# Nanobody mutations at the strand surface of a FlgD/Vpr Ig-like domain

An exposed phenylalanine marks the site examined here on a bacterial FlgD/Vpr Ig-like domain-containing protein. It lies on a β-strand, near a hydrophobic loop and another strand whose backbone is open to hydrogen bonding. The binder is a 125-residue nanobody. All structures and binding effects described here are computed, and none is measured.

Target sequence: MKNYPNPFNPSTTISYTLPEASTVRLTIYNILGQQVRTLINNRQAAGIHAVQWDGHDDAGRSVASGLYFYRLTAGEFTQTQKMLLLK

Starting nanobody: QVQLVESGGGSVQAGGSLRLSCAASGSISSLDVVGWFRQAPGKEREGVAALVVENGATYYADSVKGRFTVSLDNAKNTVYLQMNSLKPEDTALYYCAALIFGRPERRGSDGGYYWGQGTQVTVSA

Predicted structure:
Amino acid sequence: MKNYPNPFNPSTTISYTLPEASTVRLTIYNILGQQVRTLINNRQAAGIHAVQWDGHDDAGRSVASGLYFYRLTAGEFTQTQKMLLLK
Amino acid sequence: QVQLVESGGGSVQAGGSLRLSCAASGSISSLDVVGWFRQAPGKEREGVAALVVENGATYYADSVKGRFTVSLDNAKNTVYLQMNSLKPEDTALYYCAALIFGRPERRGSDGGYYWGQGTQVTVSA
């Protein structure tokens, strides 16, 4: 799982591969662990997926420059990666 | 699996200081982010400090900035939280927490962190 570009301003694309169909949740957090945005919360087929984050929180507000992390949960497993927003 | 054990909590008067410690069961250099959260009665758990292990960068909640310092001692495999100028509103159960990036983990982690059991900090007026 990776995002490109990184660093980004204000948009980045997160790409991941599902080995099998799963219920997927993809959520952005700030470095202090506060939820910023939920990008995916549904069932997805096996294969390659990509989703864009536009640097906005769940309320539609632009977030500050800084370090963020995104967490993918698929079935029984979760994975976390960091990304850097530079405005 | 990572196990985290907090210590150093206690009671102190306003304006006082405490240092919390968090001992990790594995090598702390294998963790990507370490940090501290707190939960006061009737409130949601909130992050107060974080440290990126790779480069030592630190981040603080506005409510504690300038008063709290998170640090890492690789030789002792321990993360510290130095709390100065304590206020009654800092009273909470303090948790050490850690993240590992890139590695798939089984679901069941609270918010994706590995958590300690917590240590109580009480600040009297």
């Amino acid at each position: 799982m990776k995002n490109y570009p990184n660093p980004f301003n204000p948009s980045t694309t997160i790409s991941y591969t599902l080995p099998e169909a799963s219920t997927v949740r993809l959520t952005i957090y700030n470095i202090l662990g506060q939820q910023v945005r939920t990008l995916i919360n549904n069932r997805q087929a096996a294969g390659i997926h990509a989703v864009q984050w536009d640097g906005h929180d769940d309320a539609g507000r632009s977030v500050a420059s800084g370090l963020y992390f995104y967490r993918l949960t698929a079935g029984e497993f979760t994975q976390t990666q960091k990304m850097l927003l530079l405005k | 699996q990572v196990q985290l054990v907090e210590s150093g909590g206690g009671s102190v008067q306003a304006g006082g200081s405490l240092r919390l410690s968090c001992a990790a069961s594995g090598s702390i250099s294998s963790l990507d982010v370490v940090g501290w959260f707190r939960q006061a009665p009737g409130k949601e758990r909130e992050g107060v400090a974080a440290l990126v292990v790779e480069n030592g960068a630190t981040y603080y909640a506005d409510s504690v900035k300038g008063r709290f310092t998170v640090s890492l001692d690789n030789a002792k495999n321990t993360v510290y939280l130095q709390m100065n100028s304590l206020k009654p509103e800092d009273t909470a159960l303090y948790y050490c927490a850690a993240l590992i990036f890139g590695r798939p983990e089984r679901r069941g982690s609270d918010g994706g962190y590995y958590w300690g059991q917590g240590t109580q900090v009480t600040v009297s007026a």

Numbering is sequential along each chain and follows no antibody scheme. Target residues are always identified as such, and all others belong to the nanobody.

In the starting model, the third binding loop, CDR3, runs along target residues Glu76 to Lys82, making backbone hydrogen bonds through Gly102, Glu105 and Arg107. Leu99, Phe101 and Tyr113 gather around the target's Phe69. Val33, Tyr59 and framework residue Phe37 meet the target loop from Ile31 to Gly33. Each design is compared with the parent sequence, meaning the best one at that point.

## Glu105Arg

Glu105Arg, in CDR3, is expected to enhance affinity and becomes part of the parent sequence. Both residues make the same backbone hydrogen bond with target Thr78, while neighbouring Pro104 gains a contact with target Gln79. Reversing the charge may suit a strand that carries the target's acidic Glu76, although no new salt bridge appears.

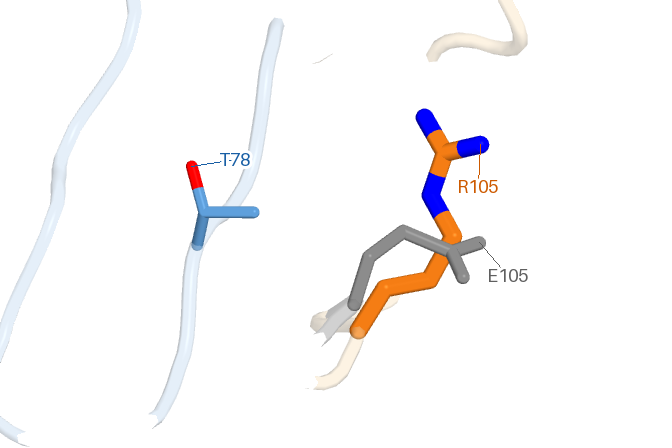
Glu105Arg beside target Thr78, with the old side chain in gray, the new one in orange and the target in blue. These views use one predicted model apiece and draw its polar contacts as dashes; only those that persist from model to model count as bonds in the text.

## Leu99Met and Arg107Pro

The design with Leu99Met and Arg107Pro underperforms by a wide margin in silico. In the parent, Leu99 rests on target Phe69, while Arg107 lies against target Thr73, Glu76 and Phe77 and hydrogen-bonds to the target backbone at Gly75 and Glu76. The variant cannot be placed reliably. Proline lacks an amide hydrogen and may break the backbone pairing, but either mutation could be responsible.

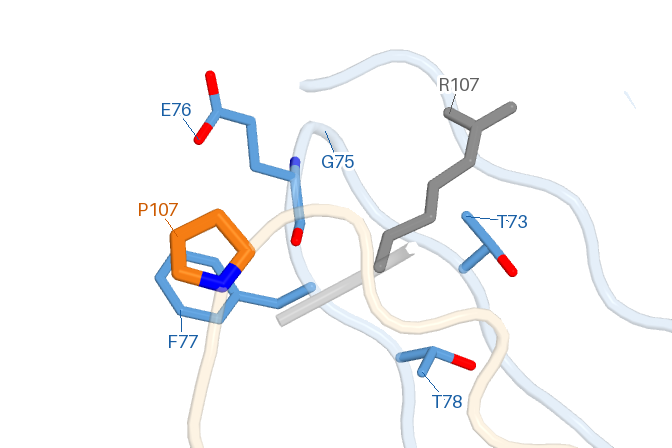
Arg107Pro overlaid on the parent's pose, with target Thr73, Gly75, Glu76, Phe77 and Thr78.

## Phe101Gln and Arg106His

Together, Phe101Gln and Arg106His are expected to reduce affinity sharply. The parent's Phe101 covers target Phe69, Thr80, Gln81 and Lys82, and Arg106 forms a salt bridge with target Glu76 while leaning on target Phe77. No dependable binding geometry emerges for the variant, plausibly because it gives up both a hydrophobic ring and a stable positive charge.

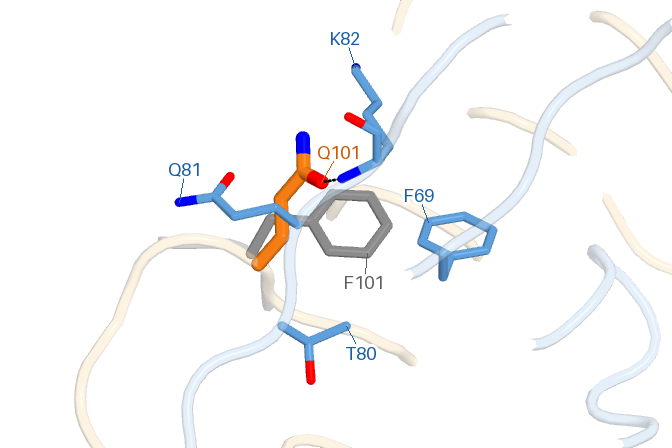
Phe101Gln with target Phe69, Thr80, Gln81 and Lys82.

## Gly102Leu and Arg107Lys

Pairing Gly102Leu with Arg107Lys gives a design that strongly underperforms in silico. Gly102 normally hydrogen-bonds through its backbone to target Gln79 and Thr80, and Arg107 holds the strand at target Glu76. The new contacts are uncertain. Leucine may crowd the close backbone approach, and lysine keeps the charge of arginine without its flat, hydrogen-bonding guanidinium group.

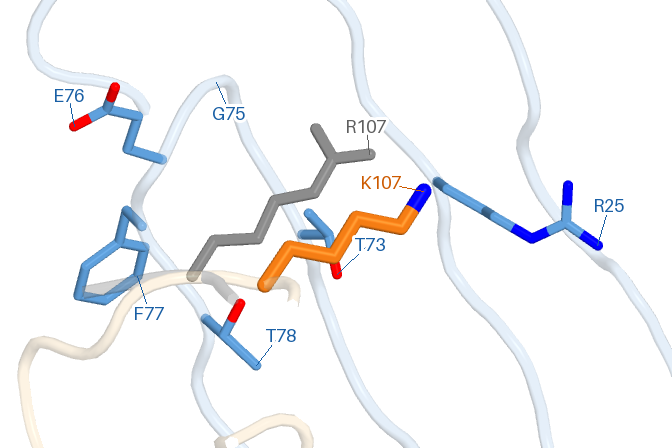
Arg107Lys with target Arg25, Thr73 and Gly75 to Thr78.

## Phe101Trp and Pro104Ile

With Phe101Trp and Pro104Ile, the design outperforms the parent sequence in silico, and both mutations are carried forward. Trp101 keeps the contacts of phenylalanine and also reaches target Ile31. Ile104 touches target Phe77 as well as target Gln79, which proline already met. Elsewhere, Tyr59 gains target Leu32 and Ala50 loses target Ile31. Broader hydrophobic coverage is a likely explanation, though neither mutation can be credited alone.

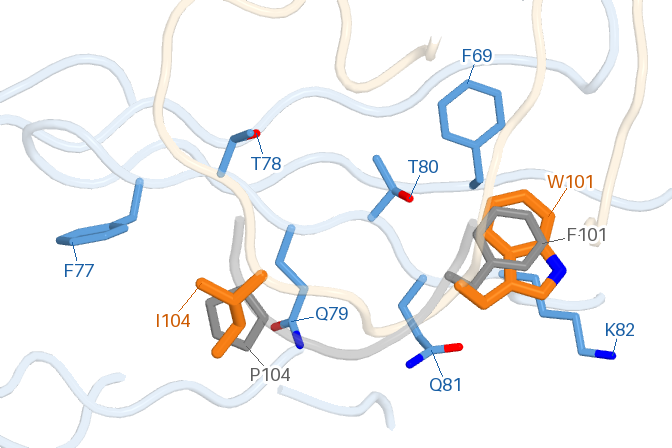
Phe101Trp and Pro104Ile with target Phe69 and Phe77 to Lys82.

## Ile104Phe

On its own, Ile104Phe is expected to reduce affinity greatly, so isoleucine stays. The ring keeps the contact with target Gln79 but loses the one with target Phe77. This suggests that shape matters beyond hydrophobicity: a compact, branched side chain can settle against both residues where a rigid ring does not.

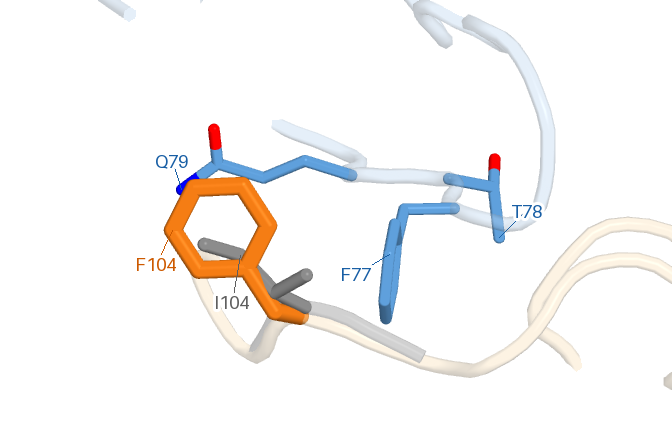
Ile104Phe with target Phe77, Thr78 and Gln79.

## Leu99Val and Gly111Gln

The combination of Leu99Val and Gly111Gln underperforms severely in silico. In the parent, Leu99 contacts target Phe69, and Gly111, late in CDR3, grazes target Arg71 and Thr80. Modelling yields no trustworthy complex for the variant. Valine may be too short to reach the ring, and glutamine may fit poorly where the loop skims the target.

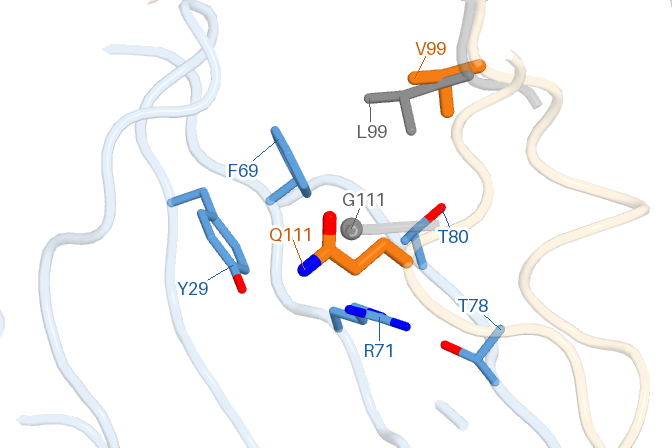
Leu99Val and Gly111Gln overlaid on the parent's pose, with target Tyr29, Phe69, Arg71, Thr78 and Thr80.

## Gly111Ser

Gly111Ser is expected to reduce affinity and is not kept. Serine retains a faint contact with target Arg71 but none with target Thr80, and Trp101 loses target Ile31. Since even a small side chain carries a cost, the loop probably benefits from the flexibility or minimal bulk of glycine here.

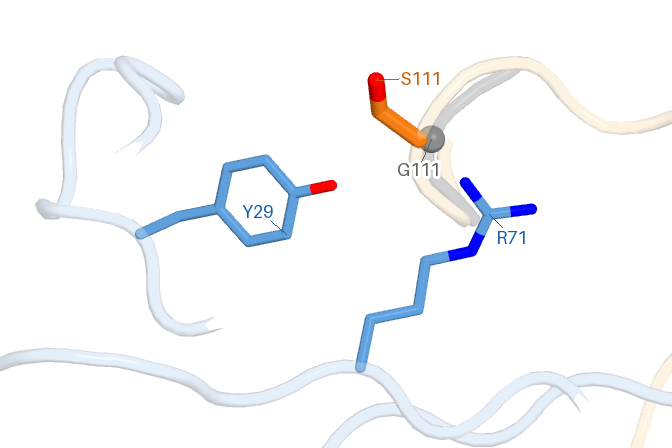
Gly111Ser with target Tyr29 and Arg71.

## Val33Ile and Ser109Gly

A design carrying Val33Ile in CDR1 and Ser109Gly in CDR3 underperforms markedly in silico. Ile33 sits against target Ile31, which valine only brushes, but Gly109 lacks the backbone hydrogen bond that serine makes to target Arg71. Tyr59 also loses target Leu32, and Trp101 loses target Ile31. A looser CDR3 or displaced neighbours may outweigh the added packing.

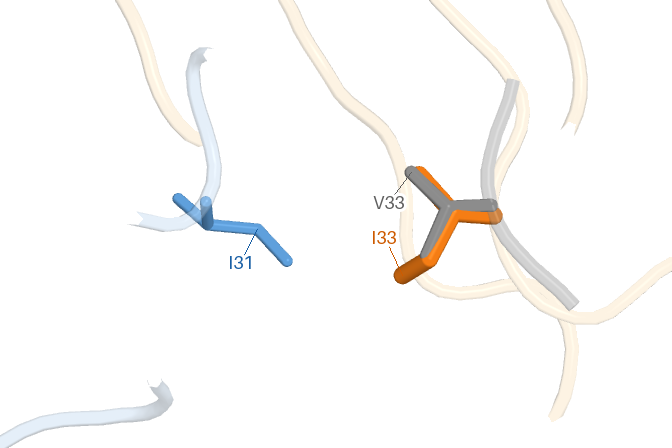
Val33Ile with target Ile31.

## Leu99Met and Tyr113Pro

A large reduction in affinity is expected from Leu99Met with Tyr113Pro. Both original CDR3 residues press against target Phe69, and the variant has no well-defined placement. Proline removes an aromatic ring and constrains the backbone, while methionine is more flexible than leucine, so either could disturb this hydrophobic cluster.

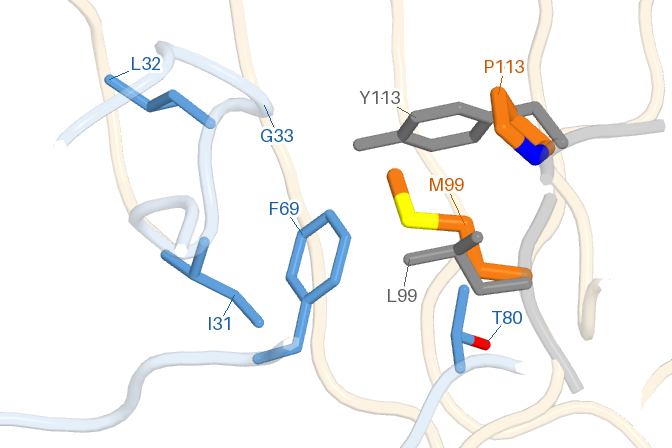
Leu99Met and Tyr113Pro overlaid on the parent's pose, with target Ile31, Leu32, Gly33, Phe69 and Thr80.

## Trp101Phe and Arg106Pro

Trp101Phe with Arg106Pro underperforms the parent sequence in silico. The restored phenylalanine still covers target Phe69 and target Thr80 to Lys82 but falls short of target Ile31, and Tyr59 loses target Leu32. Pro106 gives up the salt bridge to target Glu76 and only skims the strand. The smaller ring and the lost charge may both contribute.

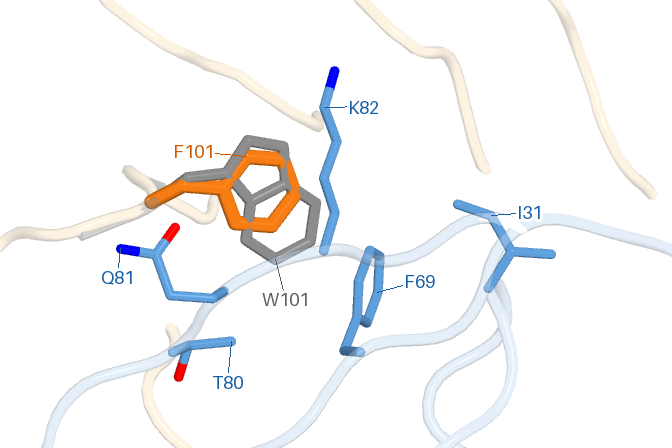
Trp101Phe with target Ile31, Phe69, Thr80, Gln81 and Lys82.

## Leu99Phe and Gly111Pro

Leu99Phe and Gly111Pro are jointly expected to reduce affinity substantially. Leucine's contact with target Phe69 and glycine's light approach to target Arg71 and Thr80 have no reliable counterparts in the new model. Phenylalanine may overfill the space at position 99, and proline may force an unsuitable bend in the loop.

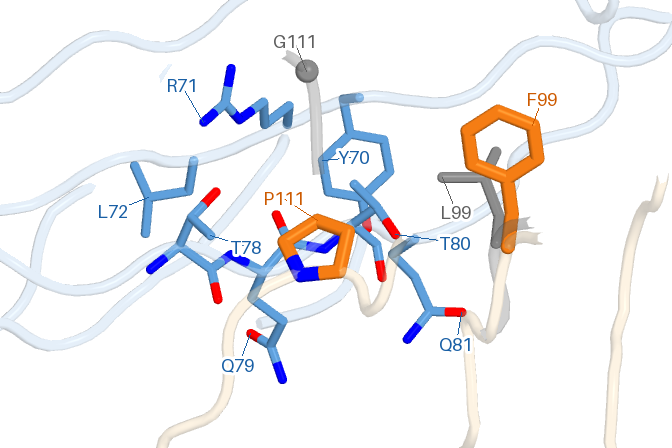
Leu99Phe and Gly111Pro overlaid on the parent's pose, with target Tyr70 to Leu72 and Thr78 to Gln81.

## Leu99Phe and Asp110Glu

When Leu99Phe accompanies Asp110Glu, the design underperforms heavily in silico, and its position on the target is unresolved. Asp110, in CDR3, has no persistent target contact in the parent, and glutamate preserves its charge. Crowding by Phe99 beside target Phe69 is therefore the likelier cause, although an effect of Glu110 on loop shape cannot be excluded.

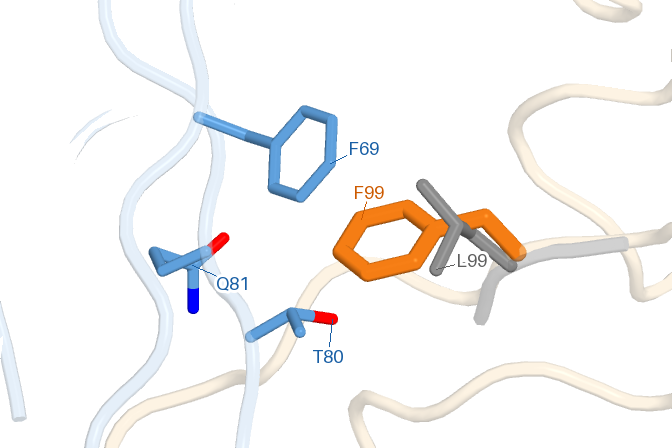
Leu99Phe overlaid on the parent's pose, with target Phe69, Thr80 and Gln81.

## Leu99Asp and Gly102Trp

Leu99Asp plus Gly102Trp is expected to reduce affinity steeply, and no credible complex is obtained. In the parent's arrangement, aspartate would put a charge against the nonpolar ring of target Phe69. Tryptophan would add bulk where the glycine backbone bonds to target Gln79 and Thr80. Either could account for the result.

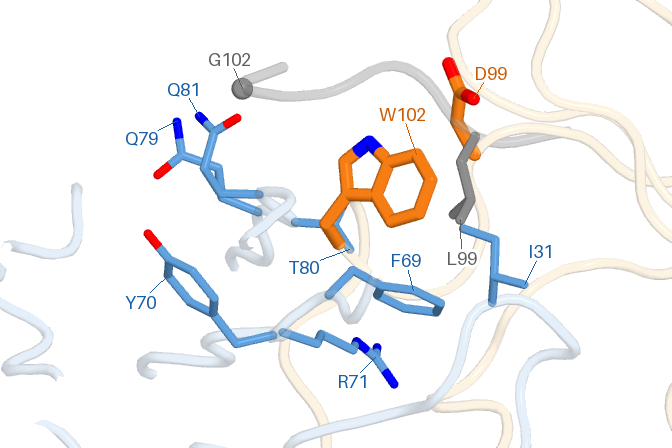
Gly102Trp and Leu99Asp overlaid on the parent's pose, with target Ile31, Phe69 to Arg71 and Gln79 to Gln81.

## Arg106Tyr and Gly112Ala

The CDR3 pair Arg106Tyr and Gly112Ala greatly underperforms in silico. Tyr106 lies against target Glu76 and Phe77 but cannot form arginine's salt bridge. Ala112 packs against target Thr80, whereas glycine only brushes target Arg71 and Thr80. The extra packing apparently fails to offset the lost charge, a stiffer loop, or both.

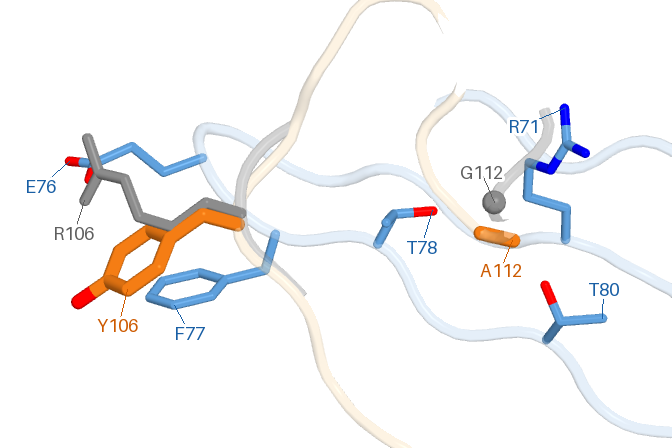
Arg106Tyr and Gly112Ala with target Arg71, Glu76, Phe77, Thr78 and Thr80.

## Trp101Tyr and Gly111Trp

Affinity is expected to fall sharply with Trp101Tyr and Gly111Trp. The parent's Trp101 spans target Ile31, Phe69 and Thr80 to Lys82, and Gly111 passes close to target Arg71. The variant's contacts cannot be assigned. Tyrosine offers less nonpolar surface, and tryptophan probably fits poorly at a position where even serine is unfavourable.

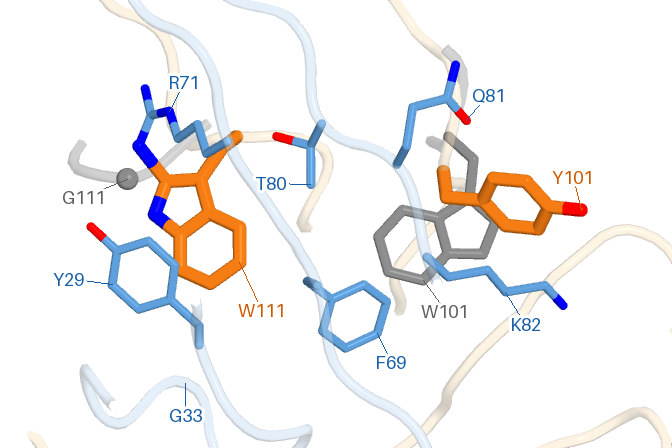
Trp101Tyr and Gly111Trp with target Tyr29, Gly33, Phe69, Arg71 and Thr80 to Lys82.

## Val33Leu and Glu54Asn

Val33Leu in CDR1 and Glu54Asn in CDR2 are together expected to enhance affinity, and both enter the parent sequence. Leu33 turns valine's marginal contact with target Ile31 into steady packing. Asn54 gives up the salt bridge to target Lys82 without replacing it, Tyr59 loses target Leu32, and Trp101 loses target Ile31. The Val33Ile design shows similar packing changes with the opposite outcome, so these contacts alone do not explain the gain. Leucine's shape or the accompanying mutations may make the difference.

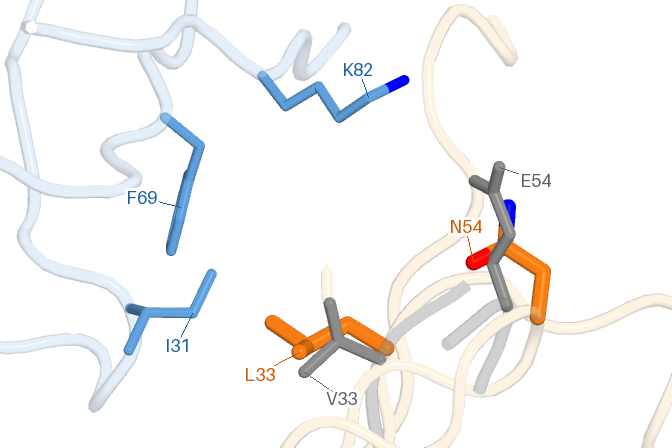
Val33Leu and Glu54Asn with target Ile31, Phe69 and Lys82.

## Arg105Trp and Gly112Tyr

The design with Arg105Trp and Gly112Tyr underperforms by a large margin in silico. Trp105 preserves the backbone bond to target Thr78. Tyr112 trades glycine's glancing contacts with target Arg71 and Thr78 for packing on target Phe69, while Tyr113 loses that ring. The new tyrosine seems to displace its neighbour, and removing the charge at position 105 may add to the cost.

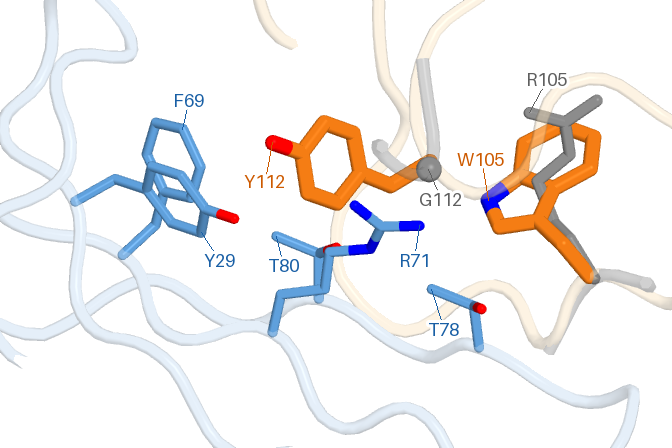
Arg105Trp and Gly112Tyr with target Tyr29, Phe69, Arg71, Thr78 and Thr80.

## Arg107Met

Arg107Met alone is expected to reduce affinity strongly, so arginine is retained. Arg107 lies against target Thr73 and Glu76 and hydrogen-bonds to the target backbone at Gly75 and Glu76. With methionine, the model finds no convincing bound arrangement. A long nonpolar chain appears insufficient, which points to a role for the guanidinium group and agrees with the lysine and proline designs.

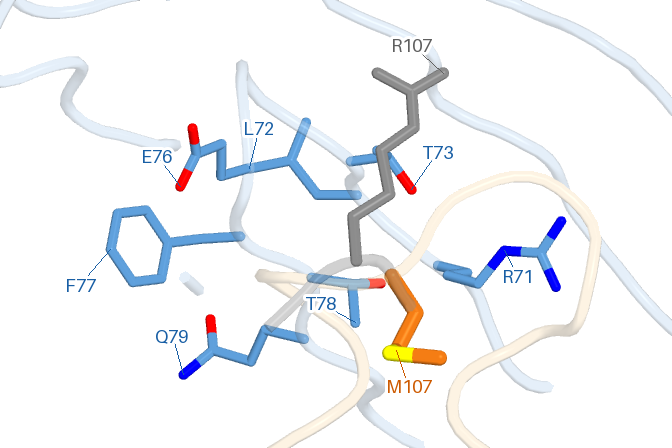
Arg107Met overlaid on the parent's pose, with target Arg71 to Thr73 and Glu76 to Gln79.

## The resulting nanobody

The best design carries Val33Leu, Glu54Asn, Phe101Trp, Pro104Ile and Glu105Arg. It far outperforms the starting nanobody in silico, although its interface is predicted with only moderate confidence.

Final sequence: QVQLVESGGGSVQAGGSLRLSCAASGSISSLDLVGWFRQAPGKEREGVAALVVNNGATYYADSVKGRFTVSLDNAKNTVYLQMNSLKPEDTALYYCAALIWGRIRRRGSDGGYYWGQGTQVTVSA

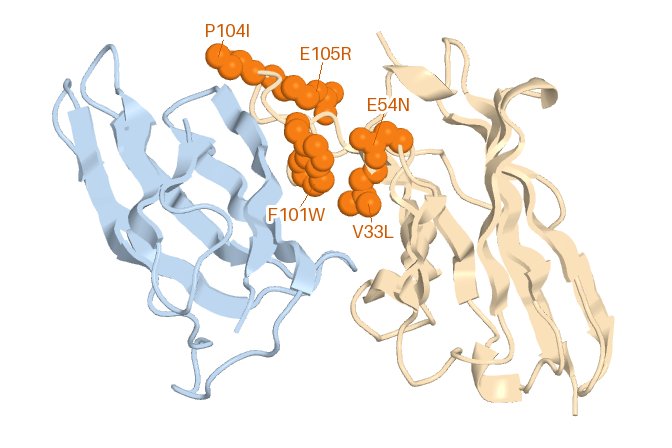
The final complex, with the target in pale blue, the nanobody in pale orange and side chains that differ from the start as orange spheres.

## What this target wants from a binder

The predictions favour a CDR3 that pairs with target Glu76, Thr78 and Thr80 through the backbone of positions 107, 105 and 102. Single mutations give the clearest evidence on side chains, supporting arginine at 107, branched isoleucine over phenylalanine at 104, arginine over glutamate at 105, and glycine at 111.

Around target Phe69, the models favour Leu99, a large aromatic residue at 101, and Tyr113. Every design that replaces Leu99 fares far worse, though each also carries a second mutation. Target Ile31 is covered by Leu33 and Tyr59, and the salt bridge from position 54 appears dispensable when Leu33 is present.

The predictions argue against adding side chains at Gly102, Gly111 or Gly112, introducing proline into the latter part of CDR3, removing the arginines at 105 to 107, or placing polar residues against target Phe69. Much of this evidence comes from paired mutations and remains tentative. Overall, they favour added hydrophobic packing that leaves the backbone pairing and the cluster around target Phe69 intact.